Substitutions in an antibody Fv against an N-acetyltransferase

The target, an N-acetyltransferase from Ideonella dechloratans: MSESTEPVIVHNAAASRFETKVNGLLCVASYHLHNGVMDMVHTGVPPALEGRGIAGRLVAAALDHARAQGLKVRPSCSYVAVYMRRHPDTLDLQTR

The starting antibody Fv: VH: QVQLVQSGAEVKKPGSSVKVSCKASGYPLIYSYINWVRQAPGQGLEWIGQIYPEDGYTNYNAKFQGRVTITVDKSTTTAYMELSSLRSEDTAVYFCAGGLYSSSTSALEYWGQGTTVTVSS VL: DIQMTQSPSSLSASVGDRVTITCKASQDIDDEVAWYQQKPGKAPKFLIYYADFLAWGVPDRFSGSGSGTDFTLTISSLQPEDFATYFCQQVYNTPKTFGQGTKLEIK

A model of the two together, with the target as the first chain:
Amino acid sequence: MSESTEPVIVHNAAASRFETKVNGLLCVASYHLHNGVMDMVHTGVPPALEGRGIAGRLVAAALDHARAQGLKVRPSCSYVAVYMRRHPDTLDLQTR
Amino acid sequence: QVQLVQSGAEVKKPGSSVKVSCKASGYPLIYSYINWVRQAPGQGLEWIGQIYPEDGYTNYNAKFQGRVTITVDKSTTTAYMELSSLRSEDTAVYFCAGGLYSSSTSALEYWGQGTTVTVSS
Amino acid sequence: DIQMTQSPSSLSASVGDRVTITCKASQDIDDEVAWYQQKPGKAPKFLIYYADFLAWGVPDRFSGSGSGTDFTLTISSLQPEDFATYFCQQVYNTPKTFGQGTKLEIK
Repeated sequence: MSESTEPVIVHNAAASRFETKVNGLLCVASYHLHNGVMDMVHTGVPPALEGRGIAGRLVAAALDHARAQGLKVRPSCSYVAVYMRRHPDTLDLQTR
Repeated sequence: QVQLVQSGAEVKKPGSSVKVSCKASGYPLIYSYINWVRQAPGQGLEWIGQIYPEDGYTNYNAKFQGRVTITVDKSTTTAYMELSSLRSEDTAVYFCAGGLYSSSTSALEYWGQGTTVTVSS
Repeated sequence: DIQMTQSPSSLSASVGDRVTITCKASQDIDDEVAWYQQKPGKAPKFLIYYADFLAWGVPDRFSGSGSGTDFTLTISSLQPEDFATYFCQQVYNTPKTFGQGTKLEIK
């Protein structure tokens, strides 16, 4: 089997997103932060990188950050809403 | 917030081409697929194709057999759909659409207002 | 291509009624179905994704269910603004095909 390297997830606070670059291609999970709420508003993975679980890792990193910072999460992005339902230990973070 | 604003109505003759624009505004949609869907009068919805604006990757419905070209101007986040060799059955409202989760197989969360294209002799 | 067959093609109902619309896929598509509402002269409105997730801002009288090939959209207590045409869409693969639509009319 080909070796796979887990992508390094970077919190780019200046751009309000979690990101990783794989083979020069940028993958993102973006948010708006206000009043203690991390509003997860976009998740994007380029076509060549689809199906590798990268979106899930970006969302997991964002949720870990929210927990560490005492933030609630609004899952405006459908991927984040699905992720949180499939990972019930994250549901205590969810807000409207 | 995210808005998709399309160009105005077109009246075309059979055999000609039409190019419809879709300007996305809001947060950067360059990392989101833009899809095109049409609806003939009194009919259902038909998916035409999609583009990923950042790298220009496209998927087309084979029904359109190379008559459709979807492009993007990355600097303005404006997508275009060009349909050539128009026939009367191409008379339809053409929508652009996309979503906050960007995958080739994701649902269409945001829709443009539609562009009516009428093909008549 | 995956075909999506909706039923019924139209139905009449009264405000307060419970309404069920079905959609059948020509192959197993797991839960990868979305539902849309469309009023005359307007773009479709996103309602449901992954068969049973309610889109942001959609009233909770709307719900979805199903997996595999058989999917359902339910409106638990019909309101005047719910009279529209409803479409399912498979998002399992491209082309992302729609059902033929169900027109919901006031009785």

Binder residues are marked HC (heavy chain) or LC (light chain), and unmarked residues are the target's. Numbering is sequential along each chain and follows no antibody scheme. All structures and binding effects described here are computational predictions, not measurements.

The site centers on a target strand running from Val41 to Val45, where the HC CDR3 loop pairs backbone to backbone with Thr43. Other HC contacts reach Leu26, His42, Pro46, Pro47 and Glu50, while the LC lies against a helix bearing Ser78, Val82, Arg85 and Arg86. Each design is made from and compared with the reference, the best design so far, which is initially the starting Fv.

1. HC Ser102, in CDR3, hydrogen-bonds to Thr43 backbone to backbone. What does HC S102A do? It gives a predicted loss, and the reference stays. Alanine keeps the backbone bond, so the contacts do not explain the drop.

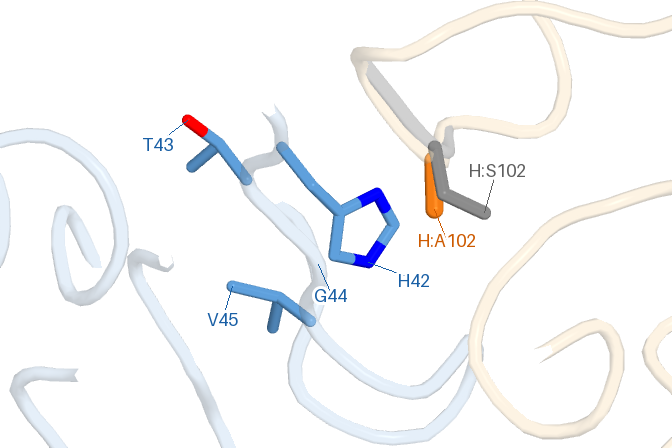
HC S102A beside His42, Thr43, Gly44 and Val45, with the old side chain gray, the new one orange and target residues blue. Dashes in these pictures mark polar contacts in a single prediction; the discussion ignores those that don't recur across predictions.

2. HC Leu100 packs against Val41 and Cys77 and pairs with the Thr43 backbone. How does HC L100S fare? Predicted affinity is higher, and this design becomes the reference. Serine gives up Val41 but keeps the other contacts and hydrogen-bonds to both the backbone and side chain of Ser78. HC Pro28 also gains contact with His42, and HC Tyr31 with Val28. A small hydroxyl that satisfies nearby polar groups seems more useful here than hydrophobic bulk.

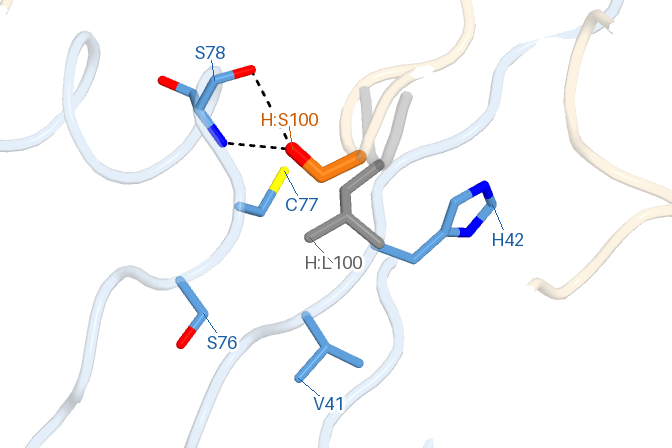
HC L100S with Val41, His42, Cys77 and Ser78.

3. In CDR3, HC Tyr101 rests on Thr43 and Tyr79, HC Ser103 grazes Glu50, and HC Ala107 has no steady contact. What follows from HC Y101F, S103D and A107P together? The result is a predicted gain, and all three are carried forward. HC Phe101 adds Ala55 to its contacts, and HC Ser102 gains a backbone bond to Val45. HC Asp103 lies against Glu50 despite their like charges, while HC Pro107 stays off the target. Better nonpolar packing and a proline-stiffened loop may help, but no substitution can be credited alone.

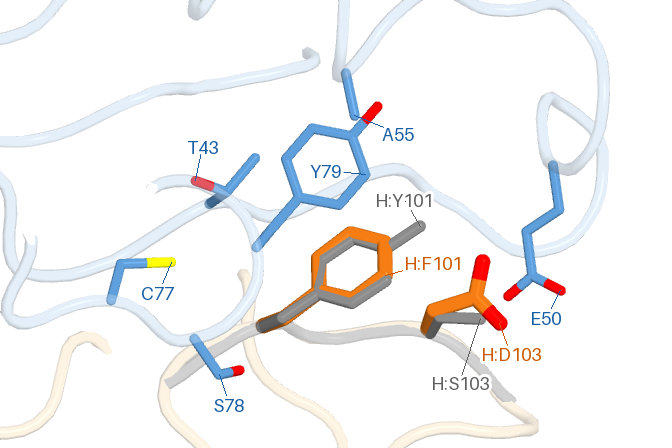
HC Y101F and S103D with Thr43, Glu50, Ala55 and Tyr79.

4. In CDR1, HC Tyr31 covers Leu26 and Val28, and both its backbone and HC Ser32 hydrogen-bond to His42. In CDR2, HC Tyr52 lies along Val45, Pro46 and Pro47. What happens with HC Y31S, S32Y and Y52F? The predicted loss is large, and the design is set aside. It cannot be placed reliably on the target, so its contacts are unknown. Removing one ring and crowding in another beside His42 could disrupt the fit.

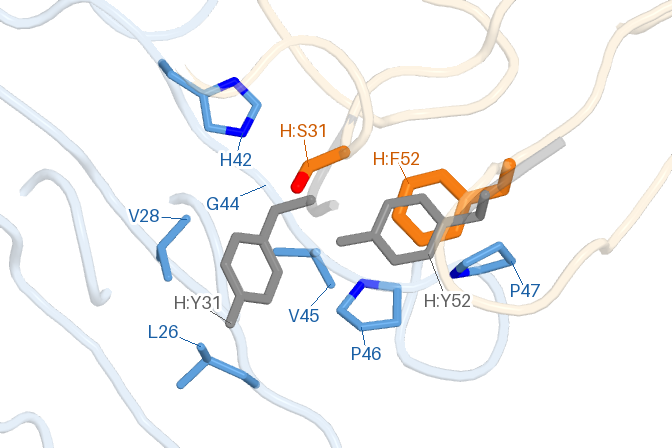
HC Y52F and Y31S with Leu26, Val28, His42, Val45, Pro46 and Pro47.

5. HC Ser102 now pairs with the backbones of Thr43 and Val45. What is the effect of HC S102T? Predicted affinity is much lower. Threonine presses on Gly44 and still hydrogen-bonds to Val45, but the backbone-to-backbone pairing there is gone. HC Tyr52 loses Val45, HC Asp103 loses its packing on Glu50, and HC Ser104 loses a hydrogen bond to Glu50. The branched side chain probably pushes the loop out of position.

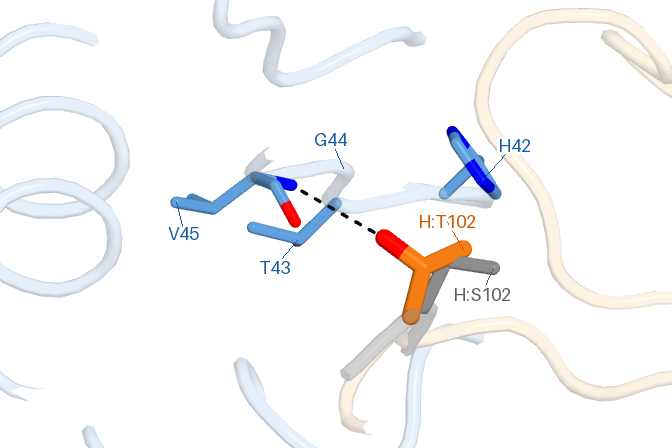
HC S102T with Thr43, Gly44 and Val45.

6. With HC Ser102 bonded to both Thr43 and Val45, how does HC S102A fare in this reference? It is expected to be a weaker binder and is not kept. Both backbone bonds survive, and HC Ser100 gains one to His42, though HC Asp103 no longer packs against Glu50. These mixed changes offer no clear explanation.

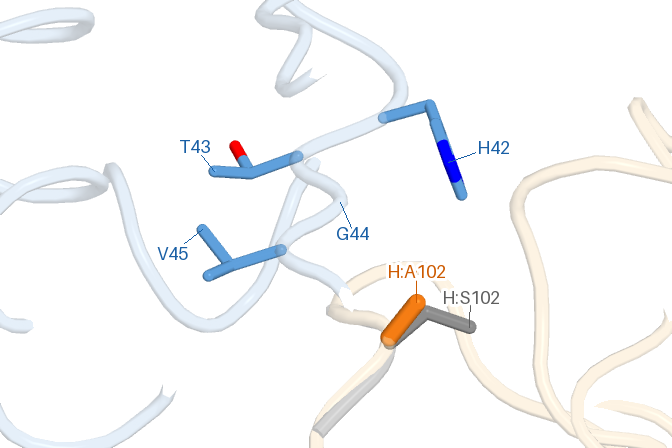
HC S102A with His42, Thr43, Gly44 and Val45.

7. HC Ser32 hydrogen-bonds to His42. What does the longer side chain of HC S32Q bring? It brings a large predicted loss. Glutamine keeps a bond to His42 and also packs against it, but HC Tyr52 and HC Ser102 lose their contacts with Val45. The extra length may shift the neighboring loops away from the strand.

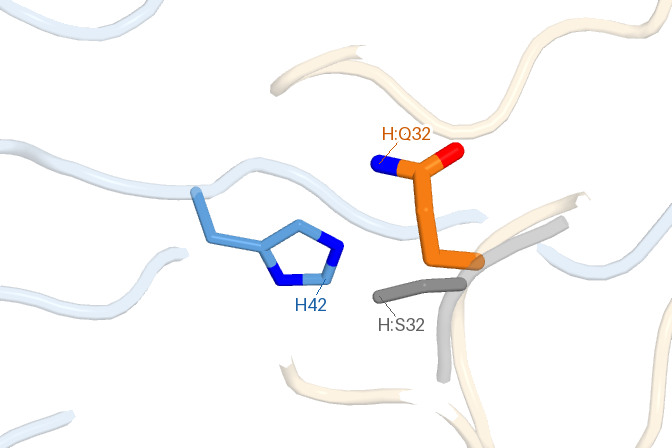
HC S32Q beside His42.

8. HC Pro28 touches His42, HC Pro53 has no steady contact, HC Ser102 pairs with Thr43 and Val45, and LC Asp31 forms a salt bridge with Arg86. What comes of HC P28S, P53I and S102A with LC D31E? This design is expected to be a stronger binder and becomes the reference. HC Ala102 keeps the backbone pairing, while the other new residues make no steady contact. HC Tyr27 gains His32 and HC Ser100 gains a backbone bond to His42, but HC Ser32 loses His42 and HC Tyr52 loses Val45. Since HC S102A alone is unfavorable, the gain presumably depends on its companions, perhaps through changes in loop shape.

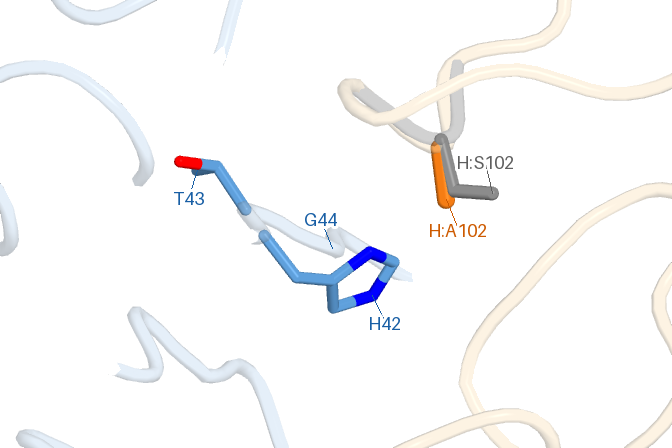
HC S102A with His42, Thr43 and Gly44.

9. LC Glu31 in CDR1 and LC Asn93 and LC Thr94 in CDR3 have no steady target contact. What do LC E31D, N93S and T94L do? Predicted affinity is about the same, so the reference stands. LC Asp31 restores the Arg86 salt bridge, and the other two stay off the target. LC Tyr49 gains Ala81, while HC Asp103 loses its packing on Glu50. The salt bridge appears to add little in this setting.

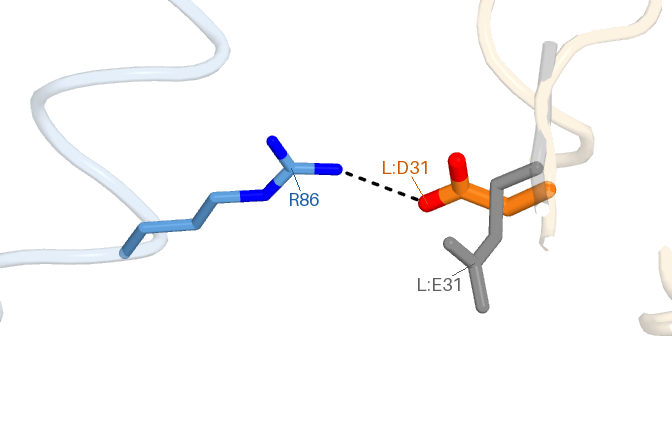
LC E31D beside Arg86.

10. LC Tyr50, in CDR2, sits against Val82 on the helix. What is the outcome of LC Y50G? Predicted affinity is lower. Glycine makes no steady contact, so the likely cost is lost nonpolar cover for Val82, possibly along with a more flexible loop.

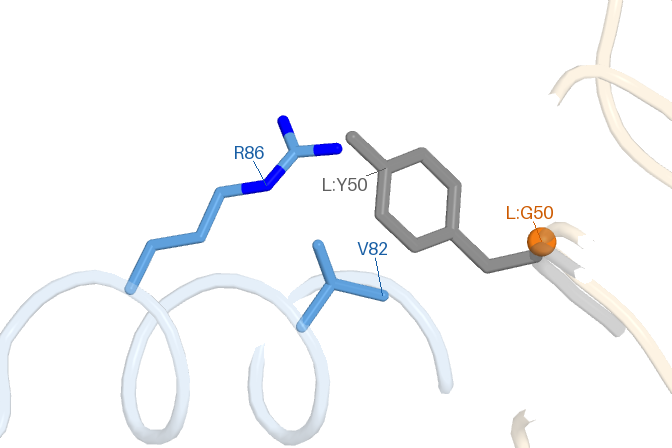
LC Y50G with Val82 and Arg86.

11. HC Ser100 bonds to His42, Thr43 and Ser78, HC Phe101 packs on Thr43, Ala55 and Tyr79, and HC Ser104 bonds to Glu50. LC Phe53 covers Ala81, Val82 and Arg85. How do HC S100N, F101P and S104K with LC F53I fare? The design is expected to be a much weaker binder. HC Asn100 loses the Ser78 bonds, HC Pro101 only brushes Thr43, HC Ala102 parts from Val45, and LC Ile53 misses Ala81. A new salt bridge from HC Lys104 to Glu50 does not compensate. Proline lacks both the aromatic ring and a backbone NH, so it may suit this paired stretch poorly, though the blame cannot be divided.

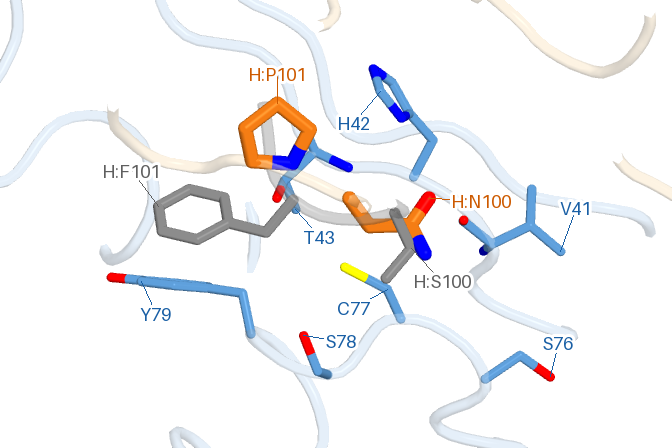
HC S100N and F101P with His42, Thr43, Ser78 and Tyr79.

12. HC Tyr57 rests on Pro47, LC Tyr50 on Val82, and LC Phe53 on Ala81, Val82 and Arg85. What happens with HC Y57H, LC Y50I and LC F53L? There is a predicted loss. The new residues keep these contacts except Arg85, while LC Glu31 bridges to Arg86 and LC Trp56 reaches Arg96. Smaller side chains probably cover these surfaces less fully than the original rings.

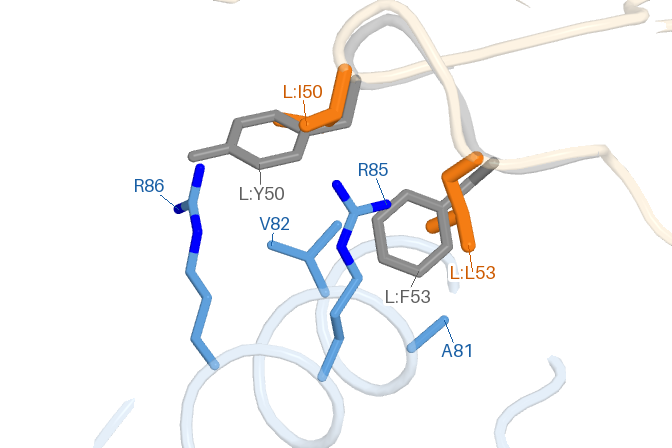
LC F53L and Y50I with Ala81, Val82 and Arg85.

13. HC Tyr27 lies against His32 and HC Tyr57 against Pro47, while HC Ser100 bonds to the strand and Ser78. What do HC Y27H, Y57I and S100Y yield? Predicted affinity falls steeply. HC His27 only skims His32 and Val41, and HC Ile57 keeps Pro47. HC Tyr100 holds its backbone bonds but loses those to Ser78. A bulky ring in place of the small hydroxyl is a plausible cause, though it is not isolated.

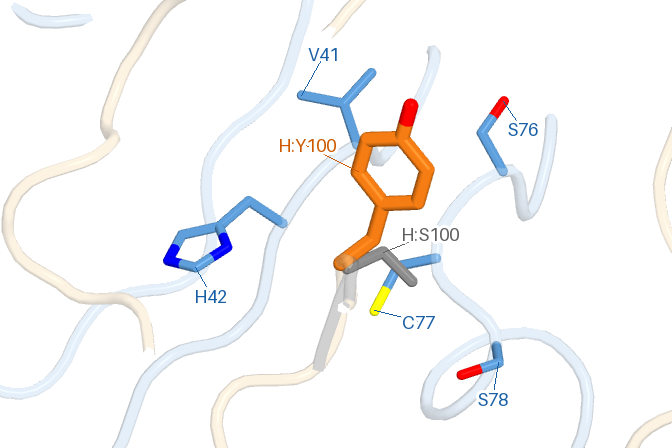
HC S100Y with Val41, His42, Cys77 and Ser78.

14. HC Ser28 has no steady contact, HC Tyr31 touches Leu26, Val28 and His42, HC Tyr57 touches Pro47, and LC Tyr50 touches Val82. How do HC S28N, Y31L and Y57D with LC Y50I compare? They give a large predicted loss. HC Leu31 and LC Ile50 keep their partners and HC Asn28 finds none, but HC Asp57 hardly reaches Pro47. Although LC Glu31 gains Arg86, HC Ser100 loses a bond to Ser78, HC Phe101 loses Ala55, and LC Tyr49 loses Ser78. Replacing these rings may loosen the whole interface, and a carboxylate is a poor match for nonpolar Pro47.

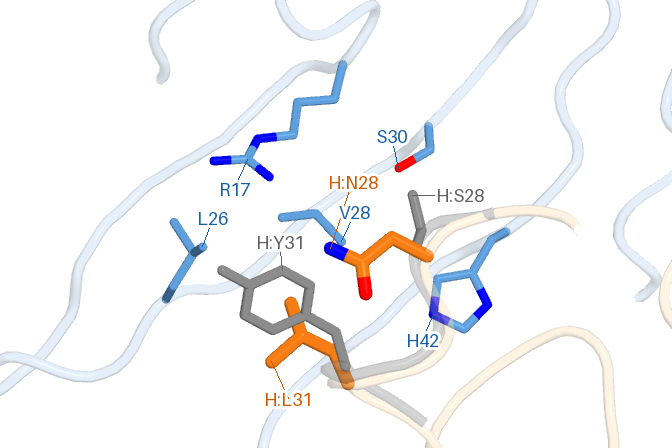
HC Y31L and S28N with Arg17, Leu26, Val28 and His42.

15. HC Ser28 is off the target, HC Gly99 grazes His42, and HC Ala102 pairs with Thr43 and Val45. What results from HC S28R, G99R and A102G? A much weaker binder is expected. Both arginines make only glancing contact with His42, and HC Gly102 loses the Val45 bond. HC Phe101 leaves Ala55 and touches Cys77 and Ser78. Added bulk at HC 99 and flexibility at HC 102 may reshape CDR3.

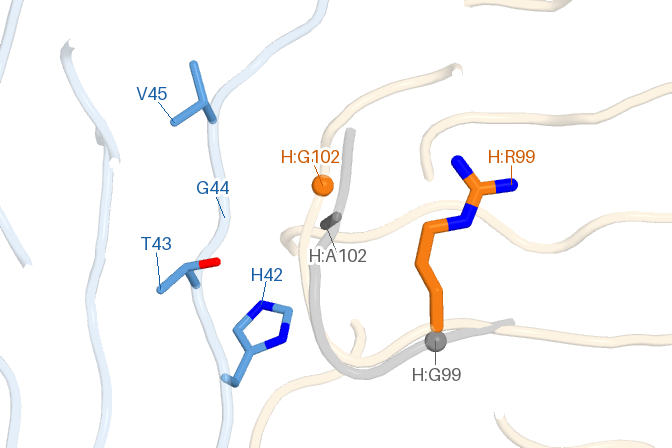
HC A102G and G99R with His42, Thr43, Gly44 and Val45.

16. HC Ser28 and LC Glu31 lack steady contacts, HC Ser100 bonds to the strand and Ser78, and HC Phe101 packs on Thr43, Ala55 and Tyr79. What about HC S28P, S100E and F101Y with LC E31D? Predicted affinity is far lower. HC Glu100 reaches Val41 but loses the Ser78 bonds, HC Tyr101 loses Ala55, and HC Pro28 stays off the target. LC Asp31 regains Arg86. The other three substitutions restore starting residues, which points to, without proving, a poor fit for a long, charged side chain at HC 100.

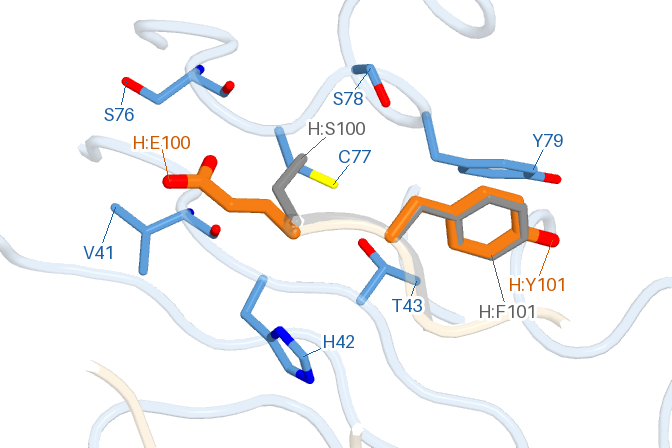
HC S100E and F101Y with Val41, Thr43, Cys77, Ser78 and Tyr79.

17. LC Val91, in CDR3, has no steady target contact. What does LC V91F do? Predicted affinity is essentially unchanged, and the reference stays. The ring also stays clear of the target, which probably explains the tolerance. LC Glu31 gains the Arg86 salt bridge, again without evident benefit.

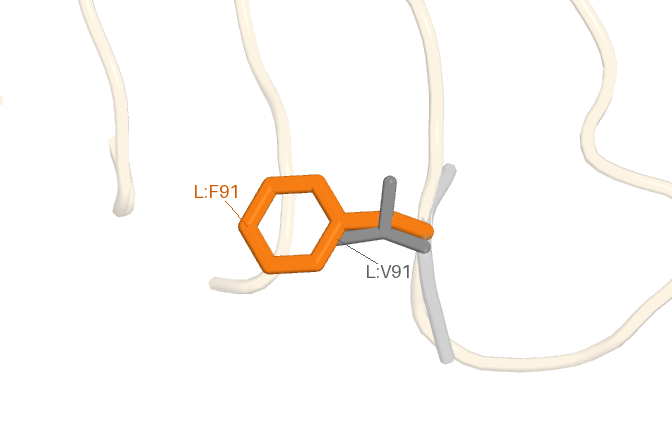
LC V91F, with no target residue close enough to be drawn.

18. HC Ser28 is off the target, HC Ser100 bonds to the strand and Ser78, HC Ala102 pairs with Thr43 and Val45, and HC Asp103 abuts Glu50. How do HC S28P, S100A, A102S and D103S fare? The result is a predicted loss. HC Ala100 keeps Thr43 and Cys77 but loses His42 and Ser78. HC Ser102 keeps its pairing, HC Ser103 just brushes Glu50, and HC Pro28 makes no steady contact. HC Tyr27 also loses His32, and HC Phe101 loses Ala55. Small size alone may not suffice at HC 100, although the other substitutions could contribute.

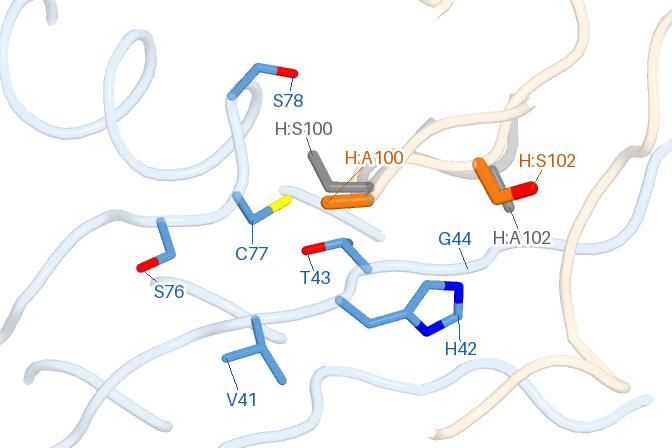
HC S100A and A102S with His42, Thr43, Cys77 and Ser78.

The best overall is design 8, whose interface is confidently modelled and whose predicted affinity is far higher than at the start. It carries HC P28S, P53I, L100S, Y101F, S102A, S103D and A107P, with LC D31E.

Its sequence: VH: QVQLVQSGAEVKKPGSSVKVSCKASGYSLIYSYINWVRQAPGQGLEWIGQIYIEDGYTNYNAKFQGRVTITVDKSTTTAYMELSSLRSEDTAVYFCAGGSFADSTSPLEYWGQGTTVTVSS VL: DIQMTQSPSSLSASVGDRVTITCKASQDIDEEVAWYQQKPGKAPKFLIYYADFLAWGVPDRFSGSGSGTDFTLTISSLQPEDFATYFCQQVYNTPKTFGQGTKLEIK

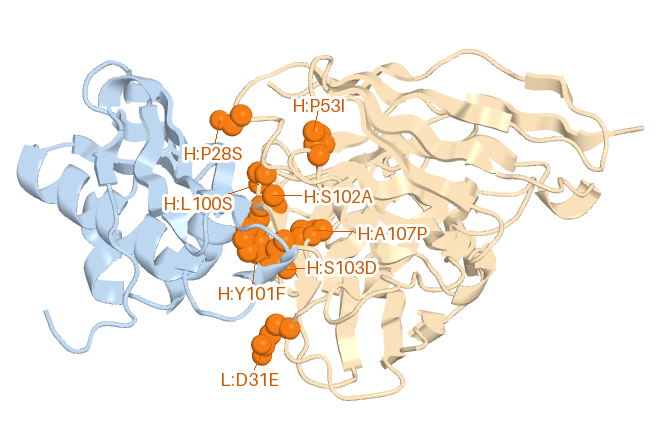
The final complex, with the target pale blue, the binder pale orange and side chains that differ from the start shown as orange spheres.

Against this target, the predictions favor an HC CDR3 whose backbone pairs with His42, Thr43 and Val45. Serine at HC 100, which also bonds to Ser78, has the clearest support, and every design that replaces it does worse. The best design follows it with phenylalanine at HC 101, against Thr43, Ala55 and Tyr79. HC 102 suits a small, unbranched side chain: serine wins in direct comparisons, while alanine succeeds only alongside other substitutions. HC Tyr33 and HC Ser104 supply hydrogen bonds to Glu50.

Around this core, the predictions favor keeping aromatic rings: HC Tyr27 on His32, HC Tyr31 on Leu26 and Val28, HC Tyr52 and HC Tyr57 around Pro47, and LC Tyr50 and LC Phe53 on the Val82 helix. Of these, only LC Tyr50 is tested alone. They disfavor bulk at HC 32 and HC 100, branching at HC 102, and probably proline or glycine in the paired stretch. The LC Asp52 salt bridge to Arg85 is retained but untested, and one to Arg86 brings no evident predicted gain.